The target was an acyl carrier protein from Actinomadura viridis, or possibly one domain of it. The binding site was a surface of helices and neighbouring loops, where hydrophobic side chains lay alongside charged ones, and the binder was a nanobody (VHH).

Target sequence: MNGTPDGARDLGAQDLGTPDLGTLTAEVERIVTGGEPIDPRRPIGEQAAADSARMVELAIVLEDELGAELPDDADLRTLSVADLLALLP

Starting nanobody: QVQLQESGGGLVQAGGSLRLSCTYSGQTDSMVQLGWFRQAPGKERETVATITIAIDVTQYADAVKGRFTISRDNAKDTVYLEMNSLKPEDTAVYYCASLDVEDTYSGSVNWGQGTQVTVSS

This is the structural model for those sequences.
Amino acid sequence: MNGTPDGARDLGAQDLGTPDLGTLTAEVERIVTGGEPIDPRRPIGEQAAADSARMVELAIVLEDELGAELPDDADLRTLSVADLLALLP
Amino acid sequence: QVQLQESGGGLVQAGGSLRLSCTYSGQTDSMVQLGWFRQAPGKERETVATITIAIDVTQYADAVKGRFTISRDNAKDTVYLEMNSLKPEDTAVYYCASLDVEDTYSGSVNWGQGTQVTVSS
Repeated sequence: MNGTPDGARDLGAQDLGTPDLGTLTAEVERIVTGGEPIDPRRPIGEQAAADSARMVELAIVLEDELGAELPDDADLRTLSVADLLALLP
Repeated sequence: QVQLQESGGGLVQAGGSLRLSCTYSGQTDSMVQLGWFRQAPGKERETVATITIAIDVTQYADAVKGRFTISRDNAKDTVYLEMNSLKPEDTAVYYCASLDVEDTYSGSVNWGQGTQVTVSS
């Protein structure tokens, strides 16, 4: 069919204000892996051979589109998507 | 699940200081953020300060910048809020909370019971 996984929903609806981990995971997959799934609880660098250009693009999206405030020395490869969720406003 | 317990609230004169403590326990390996929040009577709960655990990044509400400091003692499983130059508008119930990711689908927020801070003029 198309590239969209069956049964995956980015609903955004939360019972206690639970953050939307699924949406962020999909963005990281799009940018870093070209759509291949990743485990949001494991460091990105353990799951993908993400080159420096893809990691720069991720940092730009996090800061410019998602409003994250990243330290200058942050190495995003050592962080999980779950860690990135904690950096969003 | 993470359990959180606040302490250190009380009554203080304007211009005074307090230090709140929050001890956390349970499934703490899944925590990605810790924070302090507050709710004044008739108002919605608001963020006061947060710390991102993996890289110790702190963030503060504009109303408390320069007056409040969040910190964490890993050895004691405790997060603190040092509150200086307190104002009557800081009067609220203060809550400690954690953002936890335990599965691949969603995160969750665990809340403490709250501690009252009252700042008299």

Nothing here was measured: every structure and every outcome is a computed prediction. Residues are numbered sequentially along each chain, with no antibody numbering scheme.

All three of the nanobody's binding loops, the CDRs, met the target in the starting model. In CDR1, V32 rested on the target's helical A82 and A86, while Q33 lay against A86 and hydrogen-bonded to its backbone. In CDR2, T52 contacted target A86 and L87, A54 sat against target D83, and I55 and V57 shared target P71 and L87, with I55 also reaching L79. In CDR3, L99 met target L85, V101 fitted among target L21, R41 and A82, the backbone of E102 hydrogen-bonded to target R41, and T104 leaned on target P40.

Each step made one mutation in the baseline, meaning the best design up to that point.

## Step 1: V32→I

V32→I in CDR1 was predicted to diminish binding sharply, and the starting design remained the baseline. Valine had rested on target A82 and A86, whereas the variant could not be placed on the target with confidence. Isoleucine is only one carbon larger, but alanines let a partner come close to the helix backbone, so there may have been little room to spare.

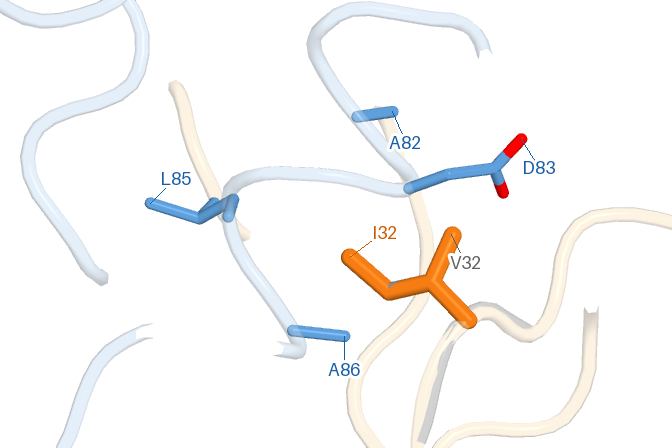
V32→I near target A82, D83, L85 and A86, with the variant laid onto the earlier pose, the old side chain gray, the new one orange and target residues blue. Only one of the repeated predictions is pictured each time, with dashes for its possible hydrogen bonds; some don't hold up in repeat predictions, and the text doesn't count them.

## Step 2: L99→T

With L99→T in CDR3, the modelled interaction got much weaker, so leucine stayed. It had made a hydrophobic contact with target L85, and no reliable binding arrangement emerged after the mutation. Threonine is shorter, more polar and branched next to the backbone, and any of these differences could have made it a poorer partner for a leucine.

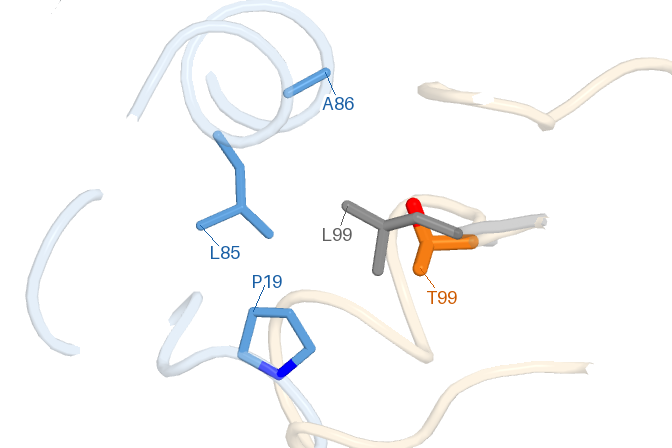
L99→T, with the variant laid onto the earlier pose beside target P19, L85 and A86.

## Step 3: I55→A

I55→A in CDR2 left predicted binding about the same and was not kept. Isoleucine had lain against target P71, L79 and L87. With alanine, the nanobody adopted a different pose, in which the backbone at position 55 hydrogen-bonded to target D83. The new arrangement may have compensated for the lost packing, so an even result need not mean that the original side chain did nothing.

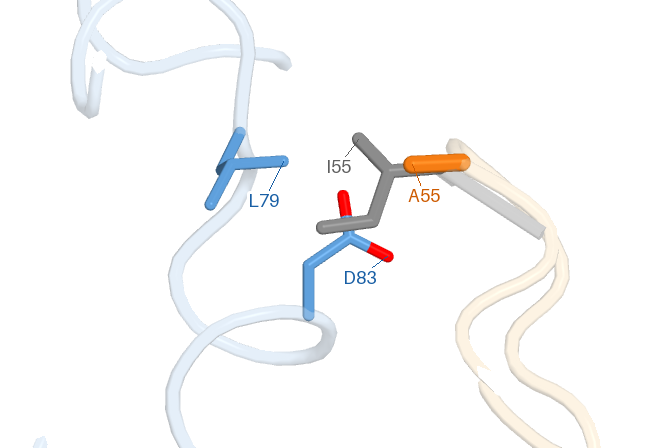
I55→A near target L79 and D83, with the old binder laid onto the new pose.

## Step 4: S108→G

The predicted effect of S108→G in CDR3 was neutral, and the baseline stood. Neither residue held a steady contact with the target. The pose shifted, but removing a hydroxyl group with no lasting partner across the interface apparently cost little.

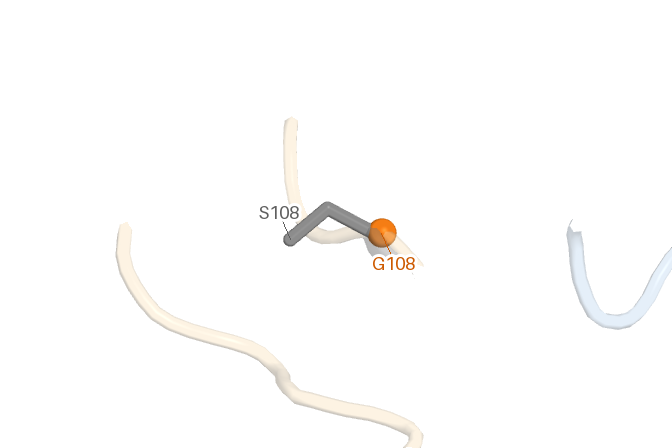
S108→G, with the old binder laid onto the new pose and no target residue close enough to draw.

## Step 5: G107→A

G107→A in CDR3 was expected to enhance affinity, and it entered the baseline. Glycine had only grazed target L21; in a shifted pose, alanine grazed both L21 and L85. Such light contacts hardly explain the gain by themselves. The added methyl group may have filled a little space near the leucines, or steadied the loop, since alanine permits fewer backbone conformations than glycine.

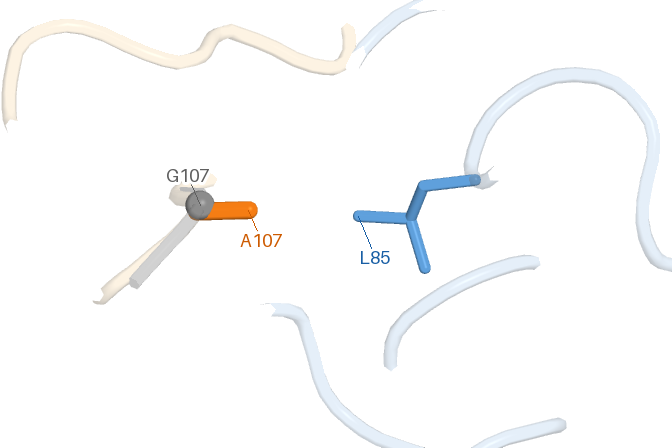
G107→A beside target L85, with the old binder laid onto the new pose.

## Step 6: T104→D

The CDR3 variant T104→D underperformed the new baseline in silico and was dropped. Threonine had leaned on target P40, but aspartate found no lasting contact. As the pose shifted, binder D103 formed a salt bridge with target R41, and binder Y105 hydrogen-bonded to target D39 and settled against P40. Meanwhile, the backbone of binder E102 lost its hydrogen bond to R41. The new interactions looked attractive, yet they seemingly failed to repay what was lost.

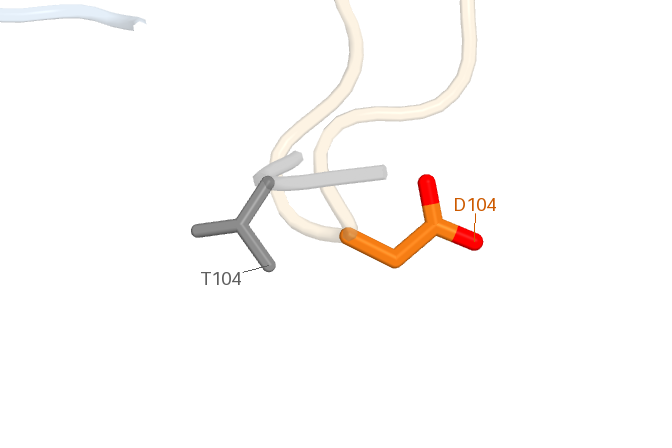
T104→D, with the old binder laid onto the new pose and no target residue near enough to show.

## Step 7: Q33→R

Q33→R in CDR1 made no appreciable difference to predicted affinity, so glutamine was retained. Arginine preserved both the packing against target A86 and the hydrogen bond to its backbone, and it added a bond to the backbone of target L88. However, the pose moved and binder L99 no longer sat firmly on target L85. The gain in one loop may have been cancelled by the loss in another.

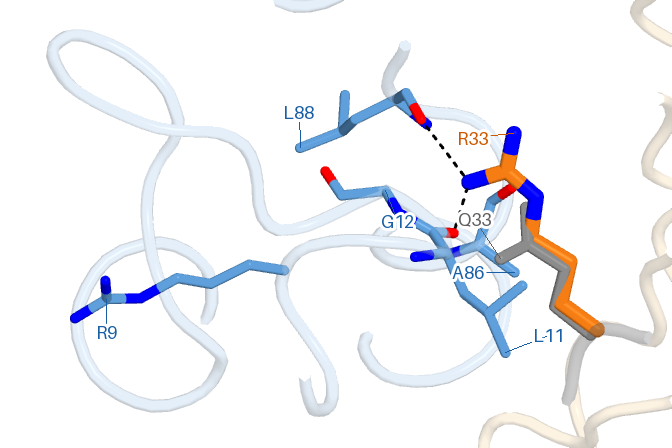
Q33→R among target R9, L11, G12, A86 and L88.

## Step 8: Y105→K

Y105→K in CDR3 was predicted to boost binding and was carried forward with A107. The pose shifted, but lysine merely brushed target L21 and G22, just as tyrosine had, so the contacts did not explain the result. A positive charge might have suited this acidic target at longer range, although no salt bridge from the lysine appeared.

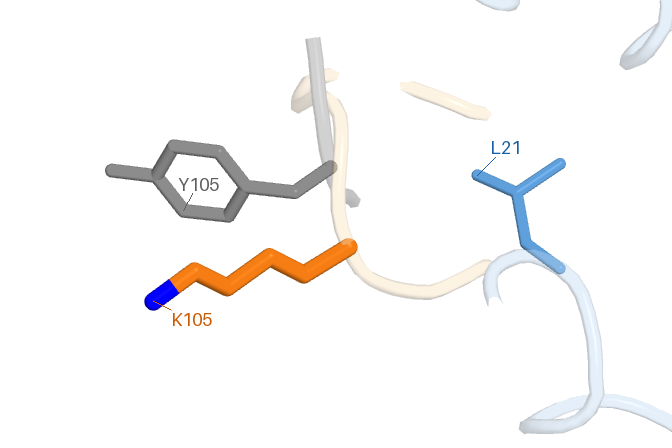
Y105→K next to target L21.

## Step 9: L99→I

The predicted effect of L99→I in CDR3 was negative, leaving the baseline unchanged. By now leucine made only glancing contact with target L85 and A86, and isoleucine held no steady contact at all. The two are equal in size and similarly hydrophobic, which pointed to shape as the cause. Like the threonine of step 2, isoleucine branches next to the backbone and may have reached the helix less easily.

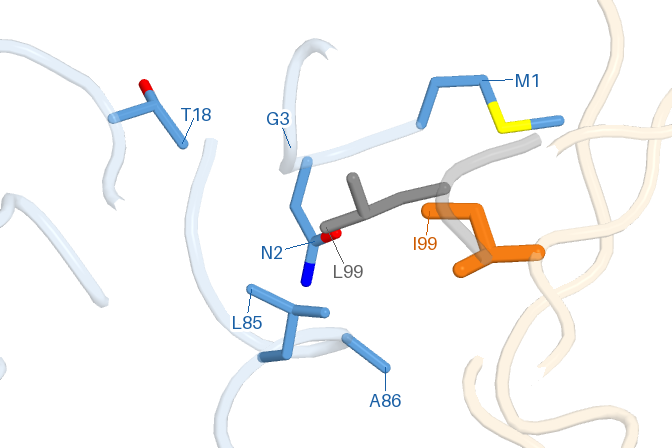
L99→I with target M1, N2, G3, T18, L85 and A86.

## Step 10: A107→F

A107→F in CDR3 was expected to reduce affinity greatly, and alanine stayed. Where alanine had lightly touched target L21 and L85, phenylalanine pressed against L85 in a shifted pose. A firmer local contact thus came with a much poorer prediction overall. Plausibly, making room for the ring moved the rest of the nanobody away from its preferred fit.

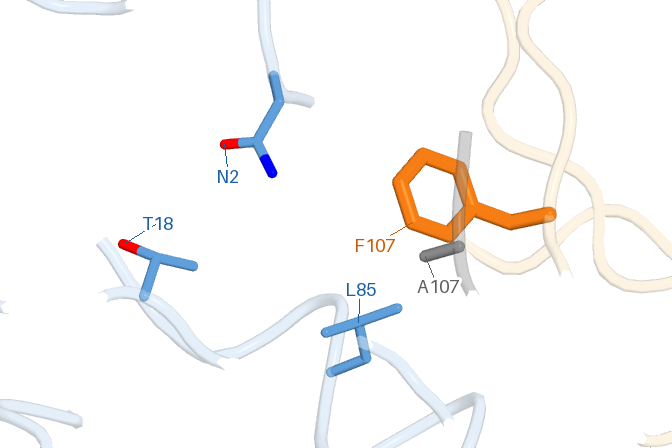
A107→F near target N2, T18 and L85.

## Step 11: V101→A

The modelled interaction got weaker with V101→A in CDR3, and the mutation was discarded. Valine had nestled among target L21, R41 and A82, which alanine could only skim. The shifted pose brought a hydrogen bond from binder T52 to the backbone of target A86, and another between the backbones of binder K105 and target G22. These apparently could not replace the packing of valine's methyl groups.

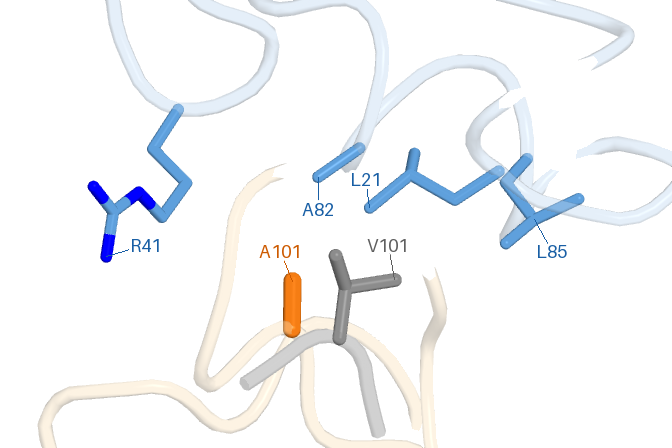
V101→A among target L21, R41, A82 and L85.

## Step 12: A107→G

A107→G, which restored the original CDR3 residue, underperformed in silico and was not adopted. The pose shifted, and glycine kept the faint contact with target L21 while losing the one with L85. This reversal agreed with step 5 and showed that alanine was still preferred with K105 present. Together with step 10, it suggested that the position suited a small side chain better than either none or a bulky one.

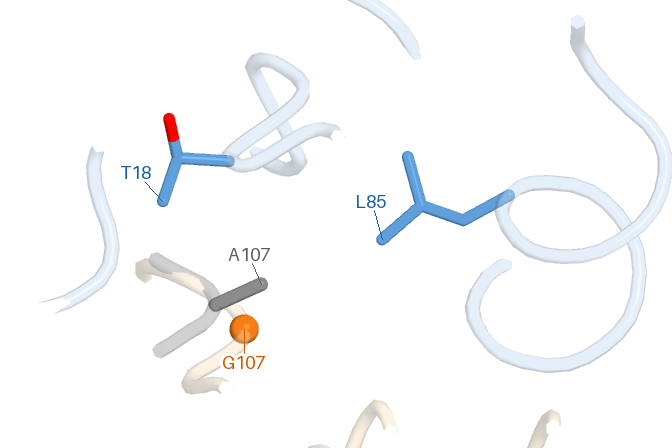
A107→G beside target T18 and L85.

## Step 13: V101→M

V101→M in CDR3 had a strongly negative predicted effect, so valine was kept. Its snug contact with target L21, R41 and A82 gave way to a model with no dependable pose. Methionine is also hydrophobic, but it is longer and more flexible. Since alanine had fallen short too, the likely requirement was a compact side chain that filled this space without overrunning it.

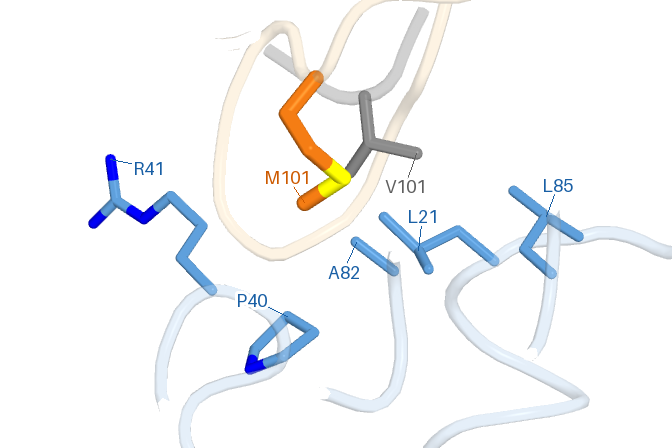
V101→M with target L21, P40, R41, A82 and L85.

## Step 14: Q33→L

The CDR1 variant Q33→L performed on a par with the baseline in silico and did not replace it. In a shifted pose, leucine still lay against target A86, although its side chain could not make glutamine's hydrogen bond to the backbone. Glutamine, arginine and leucine had now fared alike, suggesting that this bond was dispensable. What all three shared was packing against A86.

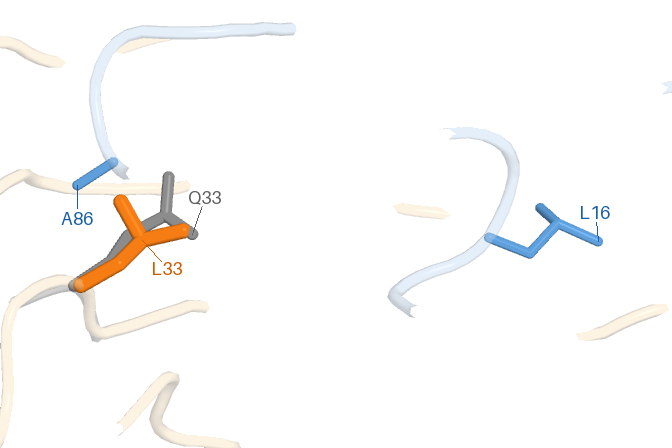
Q33→L near target L16 and A86.

## Step 15: A54→Y

A54→Y in CDR2 was predicted to diminish binding severely and was rejected. Alanine had sat against target D83, on the helix, and the tyrosine variant had no trustworthy placement. Crowding was a reasonable inference, because a site that fits a methyl group closely can seldom accept an aromatic ring without rearranging.

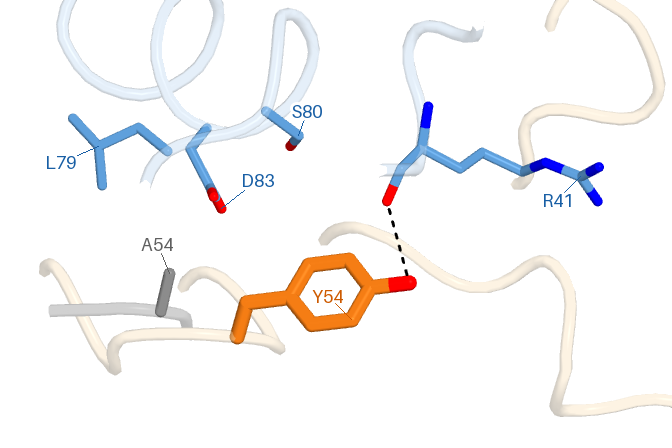
A54→Y among target R41, L79, S80 and D83.

## Step 16: V32→I

V32→I in CDR1, now made alongside A107 and K105, was expected to reduce affinity, and valine again stayed. The penalty was milder than in step 1, and this time there was a pose to inspect. Isoleucine kept valine's contacts with target A82 and A86 and added L85, while the nanobody shifted. Both attempts were consistent with the extra carbon disturbing a close fit against the helix.

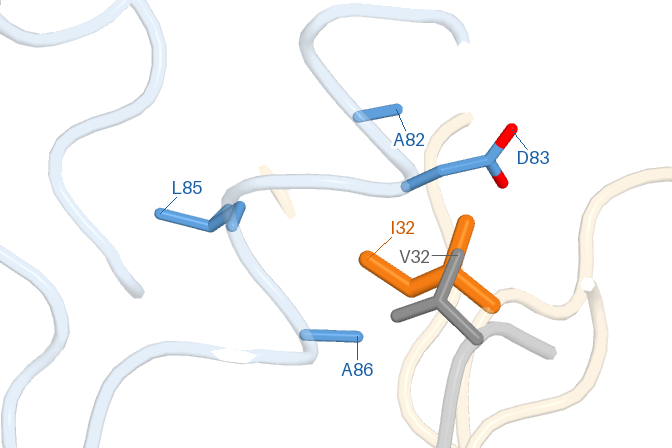
V32→I facing target A82, D83, L85 and A86.

## Step 17: V57→F

With V57→F in CDR2, the modelled interaction got stronger, and the variant became the baseline. Phenylalanine retained valine's contacts with target P71 and L87 and extended to the loop residue E69. The pose shifted, and binder I55 lost its contact with target L79. Aromatic rings pack well against proline and can cover the carbon portion of a glutamate side chain, so the broader contact probably outweighed that loss.

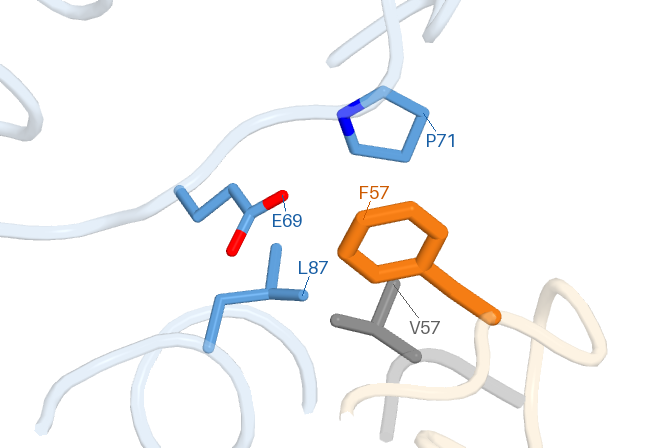
V57→F against target E69, P71 and L87.

## Step 18: T104→D

T104→D in CDR3, repeated on the updated baseline, left predicted affinity essentially unchanged and was not kept. Aspartate rested on target P40 as threonine had, whereas in step 6 it had lost that contact. The baseline had since acquired both K105 and F57, so the new tolerance could not be assigned to either alone. A mutation's effect evidently depended on the design around it.

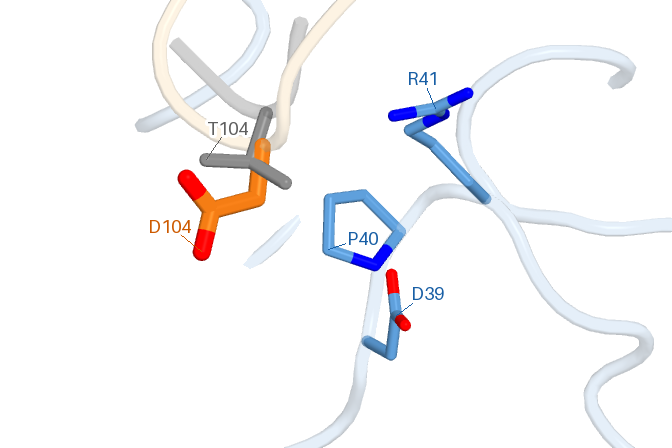
T104→D beside target D39, P40 and R41.

## The resulting design

The best design combined G107→A, Y105→K and V57→F. It far outperformed the starting nanobody in silico, and its interface was predicted with moderate confidence.

Final nanobody: QVQLQESGGGLVQAGGSLRLSCTYSGQTDSMVQLGWFRQAPGKERETVATITIAIDFTQYADAVKGRFTISRDNAKDTVYLEMNSLKPEDTAVYYCASLDVEDTKSASVNWGQGTQVTVSS

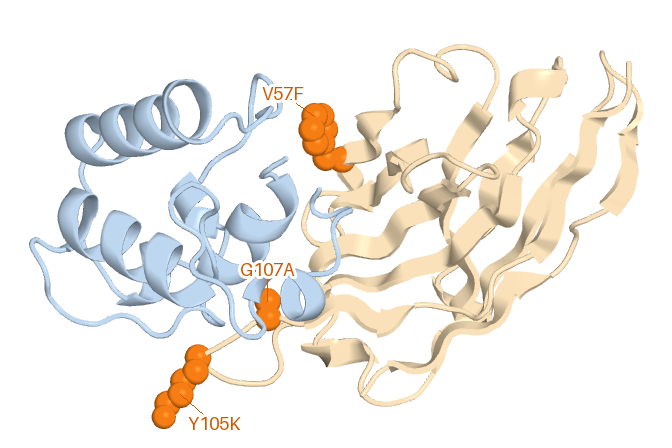
The whole final complex, with the target pale blue, the binder pale orange and the side chains that differ from the start as orange spheres.

## What this target wanted from a binder

The predictions favored a close, largely hydrophobic fit around the target's helical stretch from A82 to L87. Binder V32 on A82 and A86, A54 on D83, and V101 between A82 and R41 all appeared to need compact side chains. Enlarging any of them was unfavorable, as was shrinking V101. Near target L85, the models preferred leucine to threonine or isoleucine at binder position 99, and alanine to glycine or phenylalanine at 107.

A large ring was favored at binder position 57, where phenylalanine spanned target E69, P71 and L87. Lysine was preferred to tyrosine at binder position 105, for reasons the contacts left open. Binder position 33 accepted polar, charged and hydrophobic side chains that lay against target A86, and position 55 tolerated alanine, though in a different pose. Threonine at binder position 104 was the safer partner for target P40, since aspartate was at best neutral. Binder T52, against target A86 and L87, and E102, with its backbone bond to target R41, also belonged to the final interface but were never mutated.

The changes to avoid, according to these predictions, were added bulk where the nanobody already lay close to the helix, and the loss of well-fitted aliphatic side chains at binder positions 99 and 101. An extra hydrogen bond or salt bridge did not guarantee better predicted binding when packing elsewhere was given up.